# Side-chain replacements in a minibinder against a cold-shock domain protein

The binding site on this cold-shock domain (CSD)-containing protein from Brucellaceae poses a mixed chemical problem. Its strands and loops place aromatic rings among acidic and basic side chains, so a binder has to cover nonpolar surface while also accommodating charges and exposed backbone groups.

Target sequence: MPLGKLKAWRNGYGFIETETGSDMFVHITAFQLAGEEPEVGAVYSYKNGIFKDKIIATHLKRVDEHGDG

Starting minibinder, 92 residues: SLEATLLGRRLKALFQKKYREEIEEAYLNVQEDSIQISLILKKNDPELIKSITKVFKKNVKKSGMARVLKPSVNVEIIGGDTPVQLIIALSN

Modelled complex:
């Protein structure tokens, strides 16, 4: 699963900086479903998803750079 | 593709320069078959959105990418009236 760092968080959504330098949108529900808290600077594994024609991050899991990514 | 990536980066830079005072943040997502630019606008301003849409479509047409990728523009309001997210995409 790809890894990314949460680089920005706003009320209800944010953006994960991917390993390729893209900005991946993530909604608060992805964190809620994963039982994770949004923390700017933290690393998450994720999958690409599509919701209403928008590319979003899904299946989040908090990891360190050395974690099961 | 490299061409889509370069266009995406060019468009993001163009919008941040041309609409410096209207755009709070801009984000670019490059996928194999698509690009998506998210513009965080300070105001829900229909005339601004029309202007950005016109600039986007003009530049996509000029680049020739409209022949292979479909342009779309969507407005999404998250967490209230402002800021507004304008999503500009080129995709299959």

None of these binders has been made or assayed, and all structures and binding effects are computed.

In the starting model, binder strand 1 hydrogen bonds to target Ser22 and Asp23, while neighboring parts of the binder cover target Tyr13, Phe15 and Phe25. Salt bridges join binder Glu24 to target Arg10 and binder Glu76 to target Lys54. Every replacement is in the binder, and each variant is built on and compared with the baseline, the best design up to that point.

## 1. Q36T

The predicted effect of Q36T on affinity is strongly detrimental. Binder Gln36, on strand 2, hydrogen bonds to the backbone of target Ile55, whereas the threonine variant has no reliably modelled complex. The shorter, branched side chain probably cannot reach that backbone. Gln36 is retained.

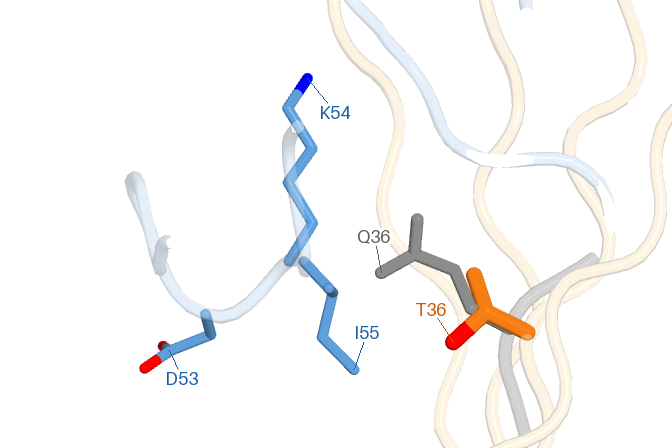
Q36T beside target Asp53, Lys54 and Ile55, with the old side chain in gray, the new one in orange and target residues in blue. The close-ups each come from a single predicted structure, whose polar contacts are dashed; the text follows the consensus of the predictions, so the two can differ.

## 2. N29K, Q31I and I40K

The computed binding outcome for N29K, Q31I and I40K, relative to the baseline, is a large loss. Beforehand, binder Asn29 rests against target Asp23, binder Gln31 hydrogen bonds to target Asn48 and touches Ile55, and binder Ile40 lies on target Tyr13. The variant cannot be placed with confidence. Removing a hydrogen-bonding amide and charging a nonpolar contact are both plausible costs, but their effects cannot be separated. The set is discarded.

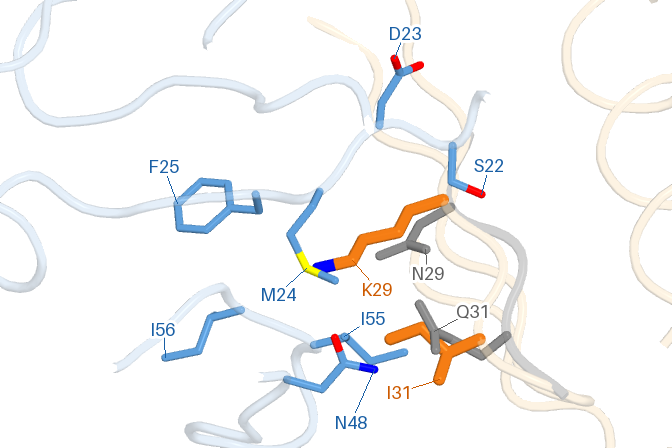
N29K and Q31I, with the variant laid onto the earlier pose, near target Asp23, Asn48 and Ile55.

## 3. A26H, L28K and P83D

As for A26H, L28K and P83D, the binder is predicted to bind about as well as before. On binder strand 1, His26 gives up alanine's marginal contact with target Asp23, while Lys28 preserves leucine's main-chain hydrogen bonds to that residue. In a binder loop, Pro83 only grazes target Arg10 and Tyr13, whereas Asp83 forms a salt bridge with the first and packs against and hydrogen bonds to the second. Binder Glu24 loses its own bridge to target Arg10, however, so gains and losses may cancel. The baseline is unchanged.

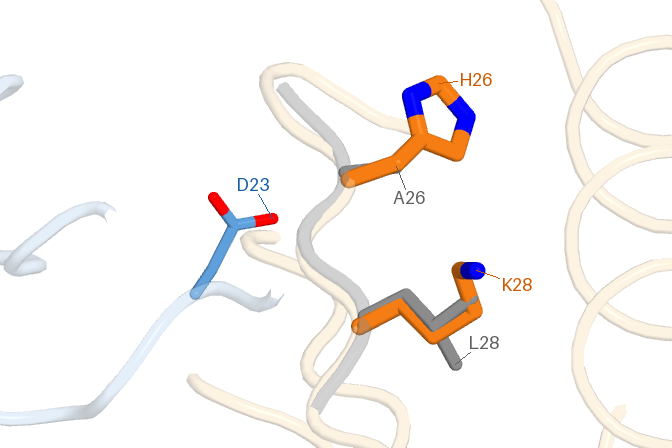
L28K and A26H beside target Asp23.

## 4. E76K

When it comes to E76K, modelled binding gets much worse. Binder Glu76, on strand 3, forms a salt bridge with target Lys54. Lysine would put two positive charges together, which may explain why no dependable bound arrangement emerges. Glu76 stays.

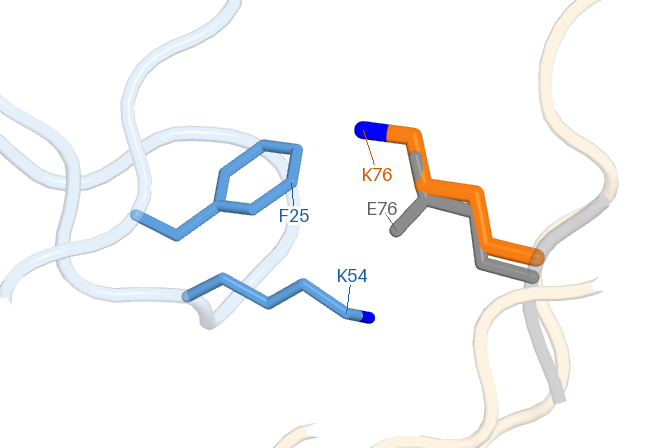
E76K near target Phe25 and Lys54.

## 5. N29D

With N29D, the binder is expected to bind far less tightly. Binder Asn29 lies against target Asp23, and the variant's position on the target is uncertain. Aspartate is nearly the same size as asparagine, so repulsion between carboxylates is a likelier cause than poor fit. The replacement is rejected.

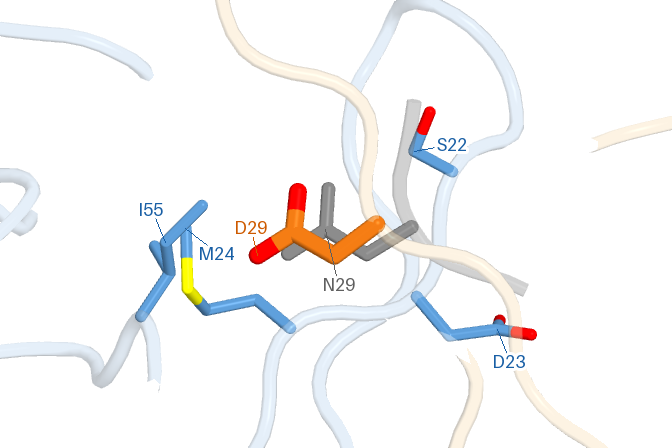
N29D with target Ser22, Asp23, Met24 and Ile55.

## 6. T5V, Q31S and K62E

The effect of T5V, Q31S and K62E on computed affinity is severely detrimental, and no credible complex results. Binder Thr5 and Lys62 sit in helices and make no persistent target contact. Suspicion therefore falls on binder position 31, where serine may be too short to reach target Asn48 and Ile55, although the helix replacements could also affect the fold. None is kept.

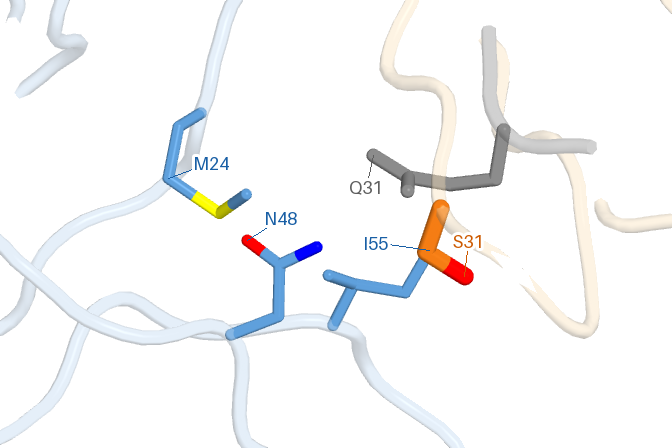
Q31S facing target Met24, Asn48 and Ile55.

## 7. Q31H

Against the baseline, the predicted binding outcome for Q31H is a loss. Binder His31 still hydrogen bonds to target Asn48 and touches Ile55, as glutamine does, so the contacts alone do not explain the result. A rigid ring may make the same interactions with poorer geometry. The starting design remains the baseline.

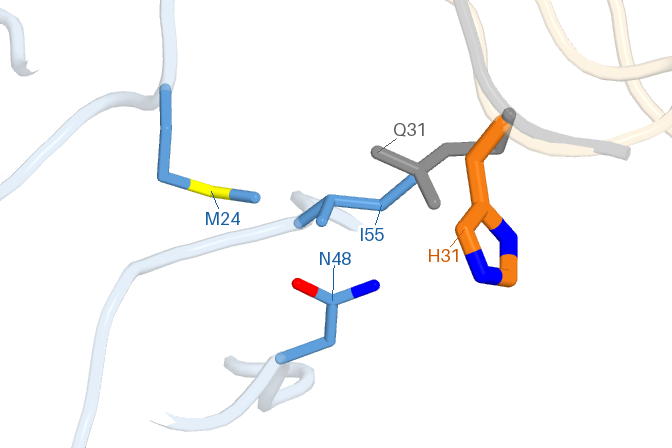
Q31H alongside target Met24, Asn48 and Ile55.

## 8. E22D, N74D and Q85F

As for E22D, N74D and Q85F, the binder ends up with better predicted binding. On strand 3, binder Asn74 has no lasting target contact, but Asp74 lies against target Lys54 and forms a salt bridge with it. On strand 4, binder Gln85 touches only target Phe25, whereas Phe85 also reaches Tyr13 and Phe15. Binder position 22, in helix 1, stays out of contact.

A carboxylate suits the nearby lysine and a phenyl ring suits the aromatic patch, so either or both could account for the gain. All three replacements enter the baseline.

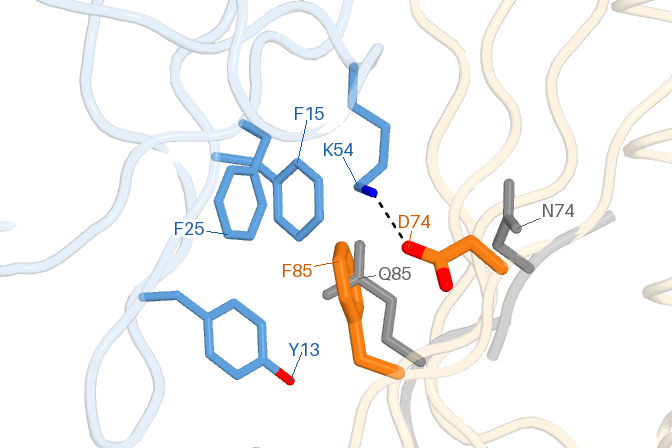
Q85F and N74D with target Tyr13, Phe15, Phe25 and Lys54.

## 9. Y27H, Q31F and I87D

For Y27H, Q31F and I87D, computed binding gets worse. Binder His27 keeps tyrosine's contacts with target Phe15 and Asp23 and adds a hydrogen bond to Asp23, but no longer touches Ala8. Binder Phe31 still meets target Ile55 but cannot hydrogen bond to Asn48. On strand 4, binder Asp87 adds a salt bridge to the existing contact with target Lys54.

Elsewhere, binder Glu25 gains a bridge to target Arg10, and binder Leu28 loses one hydrogen bond to target Asp23. The new polar interactions apparently fail to offset what is lost, and the variant is set aside.

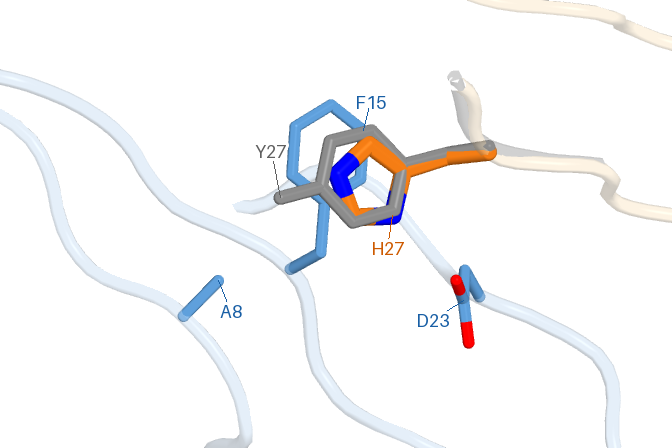
Y27H beside target Ala8, Phe15 and Asp23.

## 10. R10K, Q31N and Q36L

With R10K, Q31N and Q36L, the binder is expected to bind much less tightly, and its placement is unresolved. The binder's own Arg10, in helix 1, has no stable contact with the target. Binder Gln36 lies against target Lys54 and Ile55, and leucine cannot reproduce its hydrogen bond to the Ile55 backbone. Binder Asn31 keeps an amide but may fall short of target Asn48. Either glutamine replacement could be responsible, and the baseline stands.

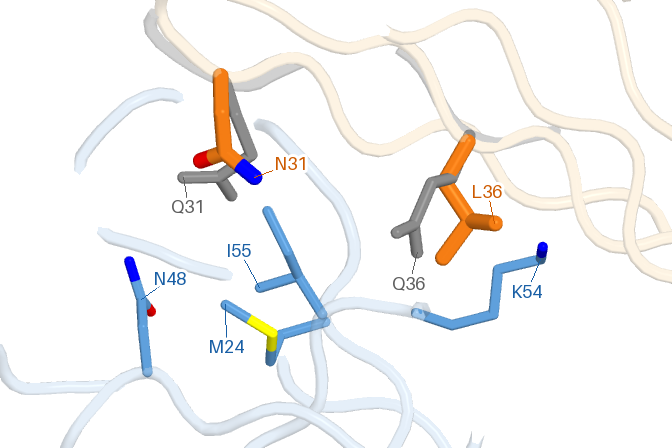
Q36L and Q31N near target Met24, Asn48, Lys54 and Ile55.

## 11. A66K

The predicted effect of A66K on affinity is strongly beneficial. Neither alanine nor lysine at this binder loop position makes sustained contact with the target, yet the interface shifts. Binder Asn29, Ser34 and Ile40 gain contacts with target Ser22, Ile55 and Phe15, respectively. Meanwhile, binder Tyr27 leaves target Ala8, binder Phe85 leaves target Phe15, and binder Leu28 loses one of its hydrogen bonds to target Asp23.

The effect is presumably indirect, perhaps through loop conformation or overall charge, but the contacts do not establish a mechanism. Lys66 joins the baseline.

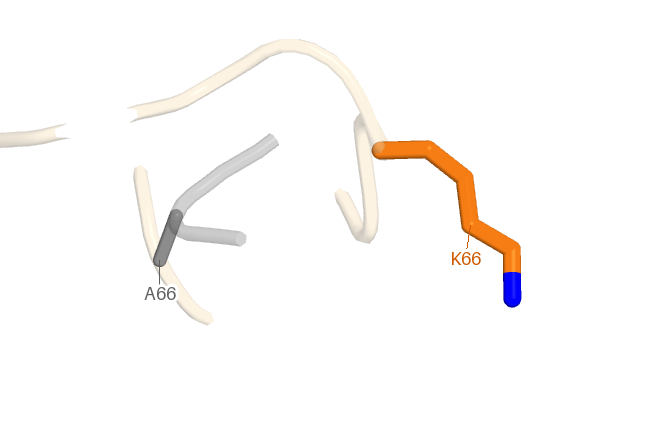
A66K, with the old binder laid onto the new pose and no target residue close enough to be drawn.

## 12. E76G

Compared with the new baseline, the modelled binding outcome for E76G is a large loss. Binder Glu76 both rests against target Lys54 and pairs with its charge, and glycine does neither. Binder Asn29, Ser34 and Ile78 also separate from target Ser22, Ile55 and His27, respectively. Together with E76K, this suggests that the carboxylate matters even with binder Asp74 present, though glycine may also weaken the strand. Glu76 is retained.

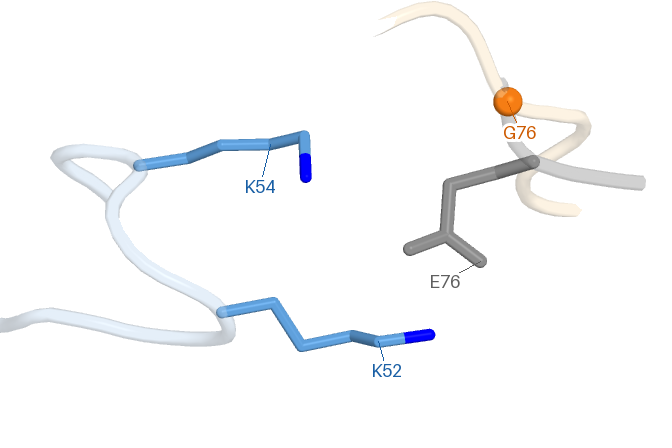
E76G beside target Lys52 and Lys54.

## 13. Q36V

As for Q36V, the binder is predicted to bind far worse. Binder Gln36 contacts target Lys54 and Ile55 and hydrogen bonds to the latter's backbone, while the valine variant yields no trustworthy complex. Valine resembles threonine in shape, and both fare badly as single replacements, consistent with a need for a long, polar side chain. The baseline is unchanged.

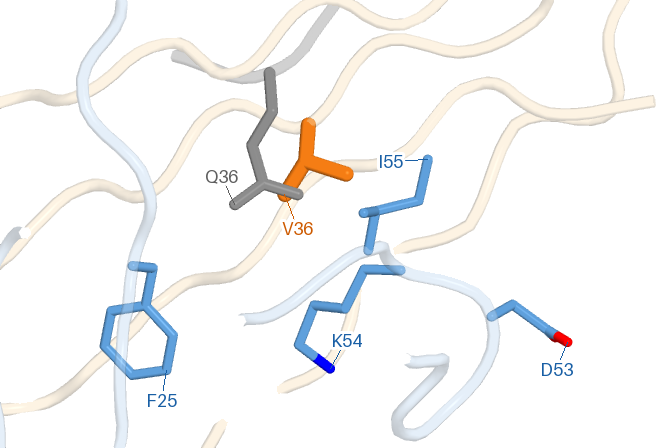
Q36V with target Phe25, Asp53, Lys54 and Ile55.

## 14. P83W

When it comes to P83W, computed binding gets much worse. Binder Pro83 only brushes target Tyr13, whereas tryptophan contacts Tyr13, Phe15 and Phe25. However, binder Glu24 loses its salt bridge to target Arg10, and binder Asn29 and Ser34 part from target Ser22 and Ile55. The bulky ring may gain local contact at the expense of the wider fit, or the loop may depend on proline's rigidity in this baseline. Pro83 stays.

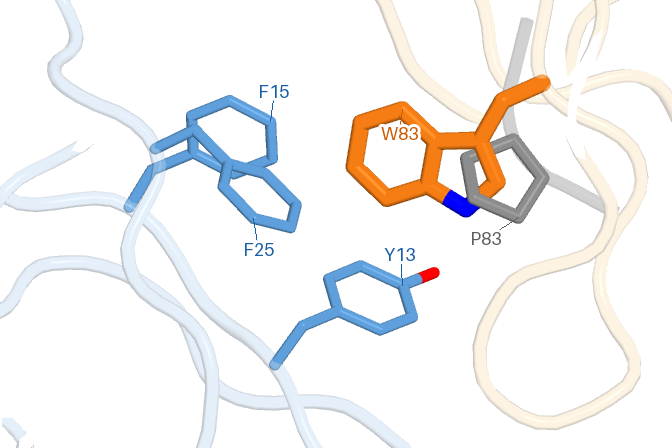
P83W against target Tyr13, Phe15 and Phe25.

## 15. L28K

With L28K, the binder is expected to bind far less tightly. Binder Lys28 keeps the main-chain pairing with target Asp23 and regains a second hydrogen bond to it. Against this, binder Asn29, Ser34 and Ile78 lose contact with target Ser22, Ile55 and Gly12, respectively, so leucine may help position the sheet. The same replacement appears in the roughly neutral variant 3, but with different companions and an earlier baseline. It is not adopted.

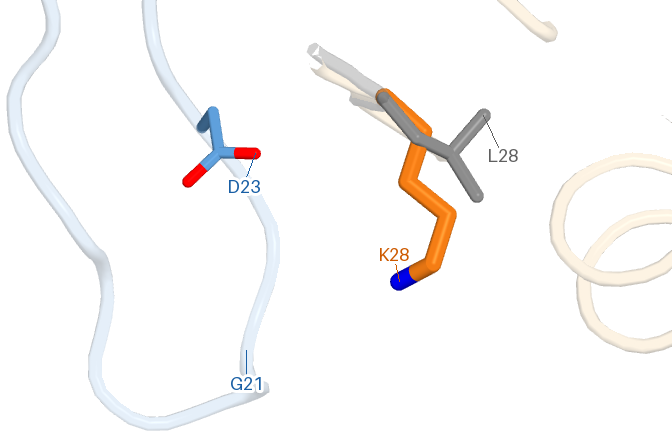
L28K near target Gly21 and Asp23.

## 16. Q36F, D81N and F85V

The effect of Q36F, D81N and F85V on modelled affinity is strongly detrimental. Binder Phe36 touches target Ile55 but loses the backbone hydrogen bond and the contact with Lys54. In the baseline, binder loop residue Asp81 forms a salt bridge with target Arg10 and both touches and hydrogen bonds to Tyr13; asparagine holds none of these contacts. Binder Val85 meets target Tyr13 in place of Phe25 and Lys54.

Binder Tyr27 regains target Ala8, but binder Ser34, Ile78 and Ile87 lose target Ile55, His27 and Asp53, respectively. No single replacement can be blamed for such widespread changes, and all are discarded.

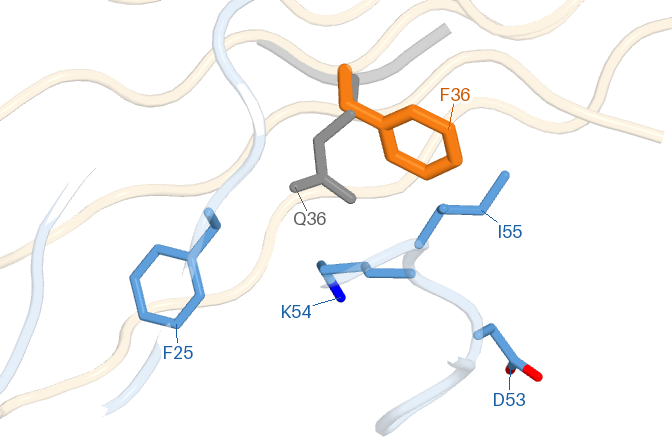
Q36F beside target Phe25, Asp53, Lys54 and Ile55.

## 17. D81L

Relative to the baseline, the predicted binding outcome for D81L is a large loss. Binder Leu81 retains none of aspartate's interactions with target Arg10 and Tyr13. Binder Asn29, Ser34 and Glu76 also lose packing against target Ser22, Ile55 and Lys54, respectively, although binder Leu28 recovers a hydrogen bond to target Asp23. Since asparagine also disengages here, the negative charge probably secures this loop to the target. Asp81 is kept.

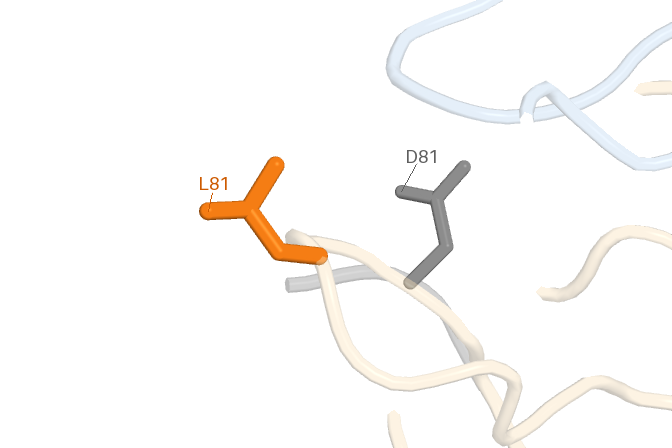
D81L, with the old binder superimposed on the new pose and no target residue near enough to be shown.

## 18. E24D, N29E and E76K

As for E24D, N29E and E76K, the binder ends up with far worse predicted binding and no well-defined bound position. E24D shortens the binder side chain that reaches target Arg10. N29E puts an acid where the binder meets target Ser22 and Asp23, and E76K reverses the charge facing target Lys54. The last two echo the likely repulsions in variants 5 and 4, though their shares here are unknown. The baseline stands.

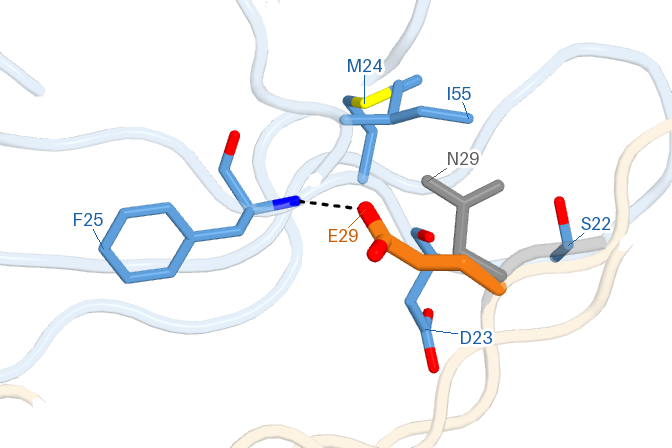
N29E among target Ser22, Asp23, Met24, Phe25 and Ile55.

## 19. Q31A, Q36I and E47N

For Q31A, Q36I and E47N, computed binding gets much worse, and the complex cannot be modelled reliably. Binder Glu47, in helix 2, has no consistent target contact. Alanine and isoleucine cannot supply the hydrogen bonds that binder Gln31 and Gln36 make to target Asn48 and the Ile55 backbone, which is the likelier explanation. None of the three is carried forward.

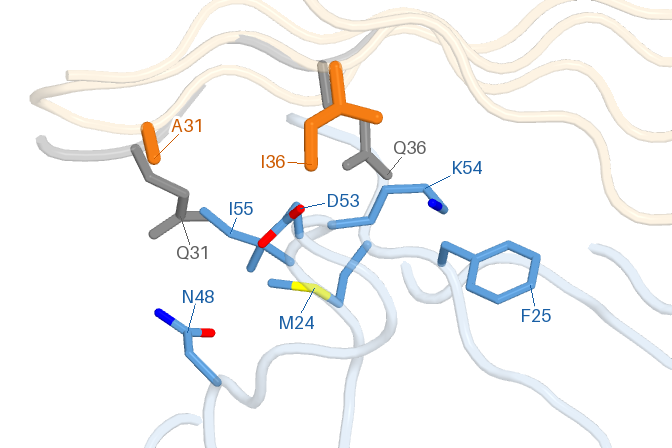
Q36I and Q31A near target Asn48, Lys54 and Ile55.

## Final design and the preferences of the site

The best design is variant 11, which carries E22D, A66K, N74D and Q85F. It is predicted to bind far better than the starting design, and its interface is modelled with confidence.

Final sequence: SLEATLLGRRLKALFQKKYREDIEEAYLNVQEDSIQISLILKKNDPELIKSITKVFKKNVKKSGMKRVLKPSVDVEIIGGDTPVFLIIALSN

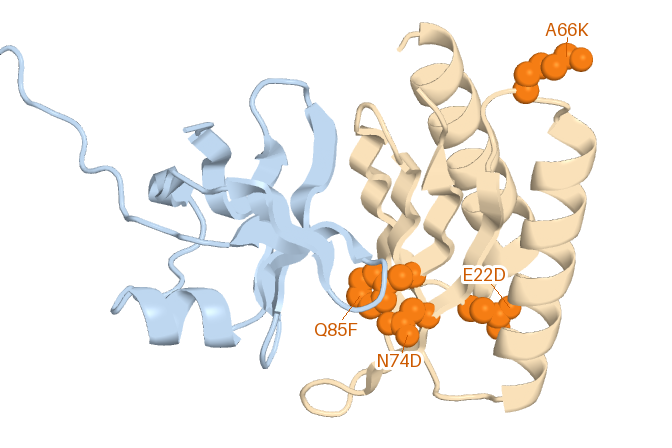
The final complex, with the target in pale blue, the binder in pale orange and the side chains that differ from the start as orange spheres.

The predictions favor a binder whose first strand hydrogen bonds through the backbone of Leu28 and Val30 to target Asp23 and Ser22, with neutral Asn29 between them. They also favor glutamine at binder positions 31 and 36, reaching target Asn48 and the Ile55 backbone. Every variant that alters either glutamine fares worse.

Acids are preferred opposite the target's basic residues: binder Glu24 and Asp81 at target Arg10, and binder Asp74 and Glu76 at target Lys54. Single replacements support Glu76 and Asp81 most directly. Between these charges, the aromatic and aliphatic side chains of binder Tyr27, Ile40, Ile78 and Phe85 cover target Tyr13, Phe15 and Phe25, although the benefit of Phe85 is not isolated. Lysine is favored over alanine at binder position 66 despite making no lasting contact.

The predictions disfavor an acid at binder position 29, lysine or glycine at 76, short branched side chains at 36, loss of the charge at 81, tryptophan at 83 and, in the final design, lysine at 28. Overall, they favor preserving the fit across the whole sheet over adding contacts at one spot.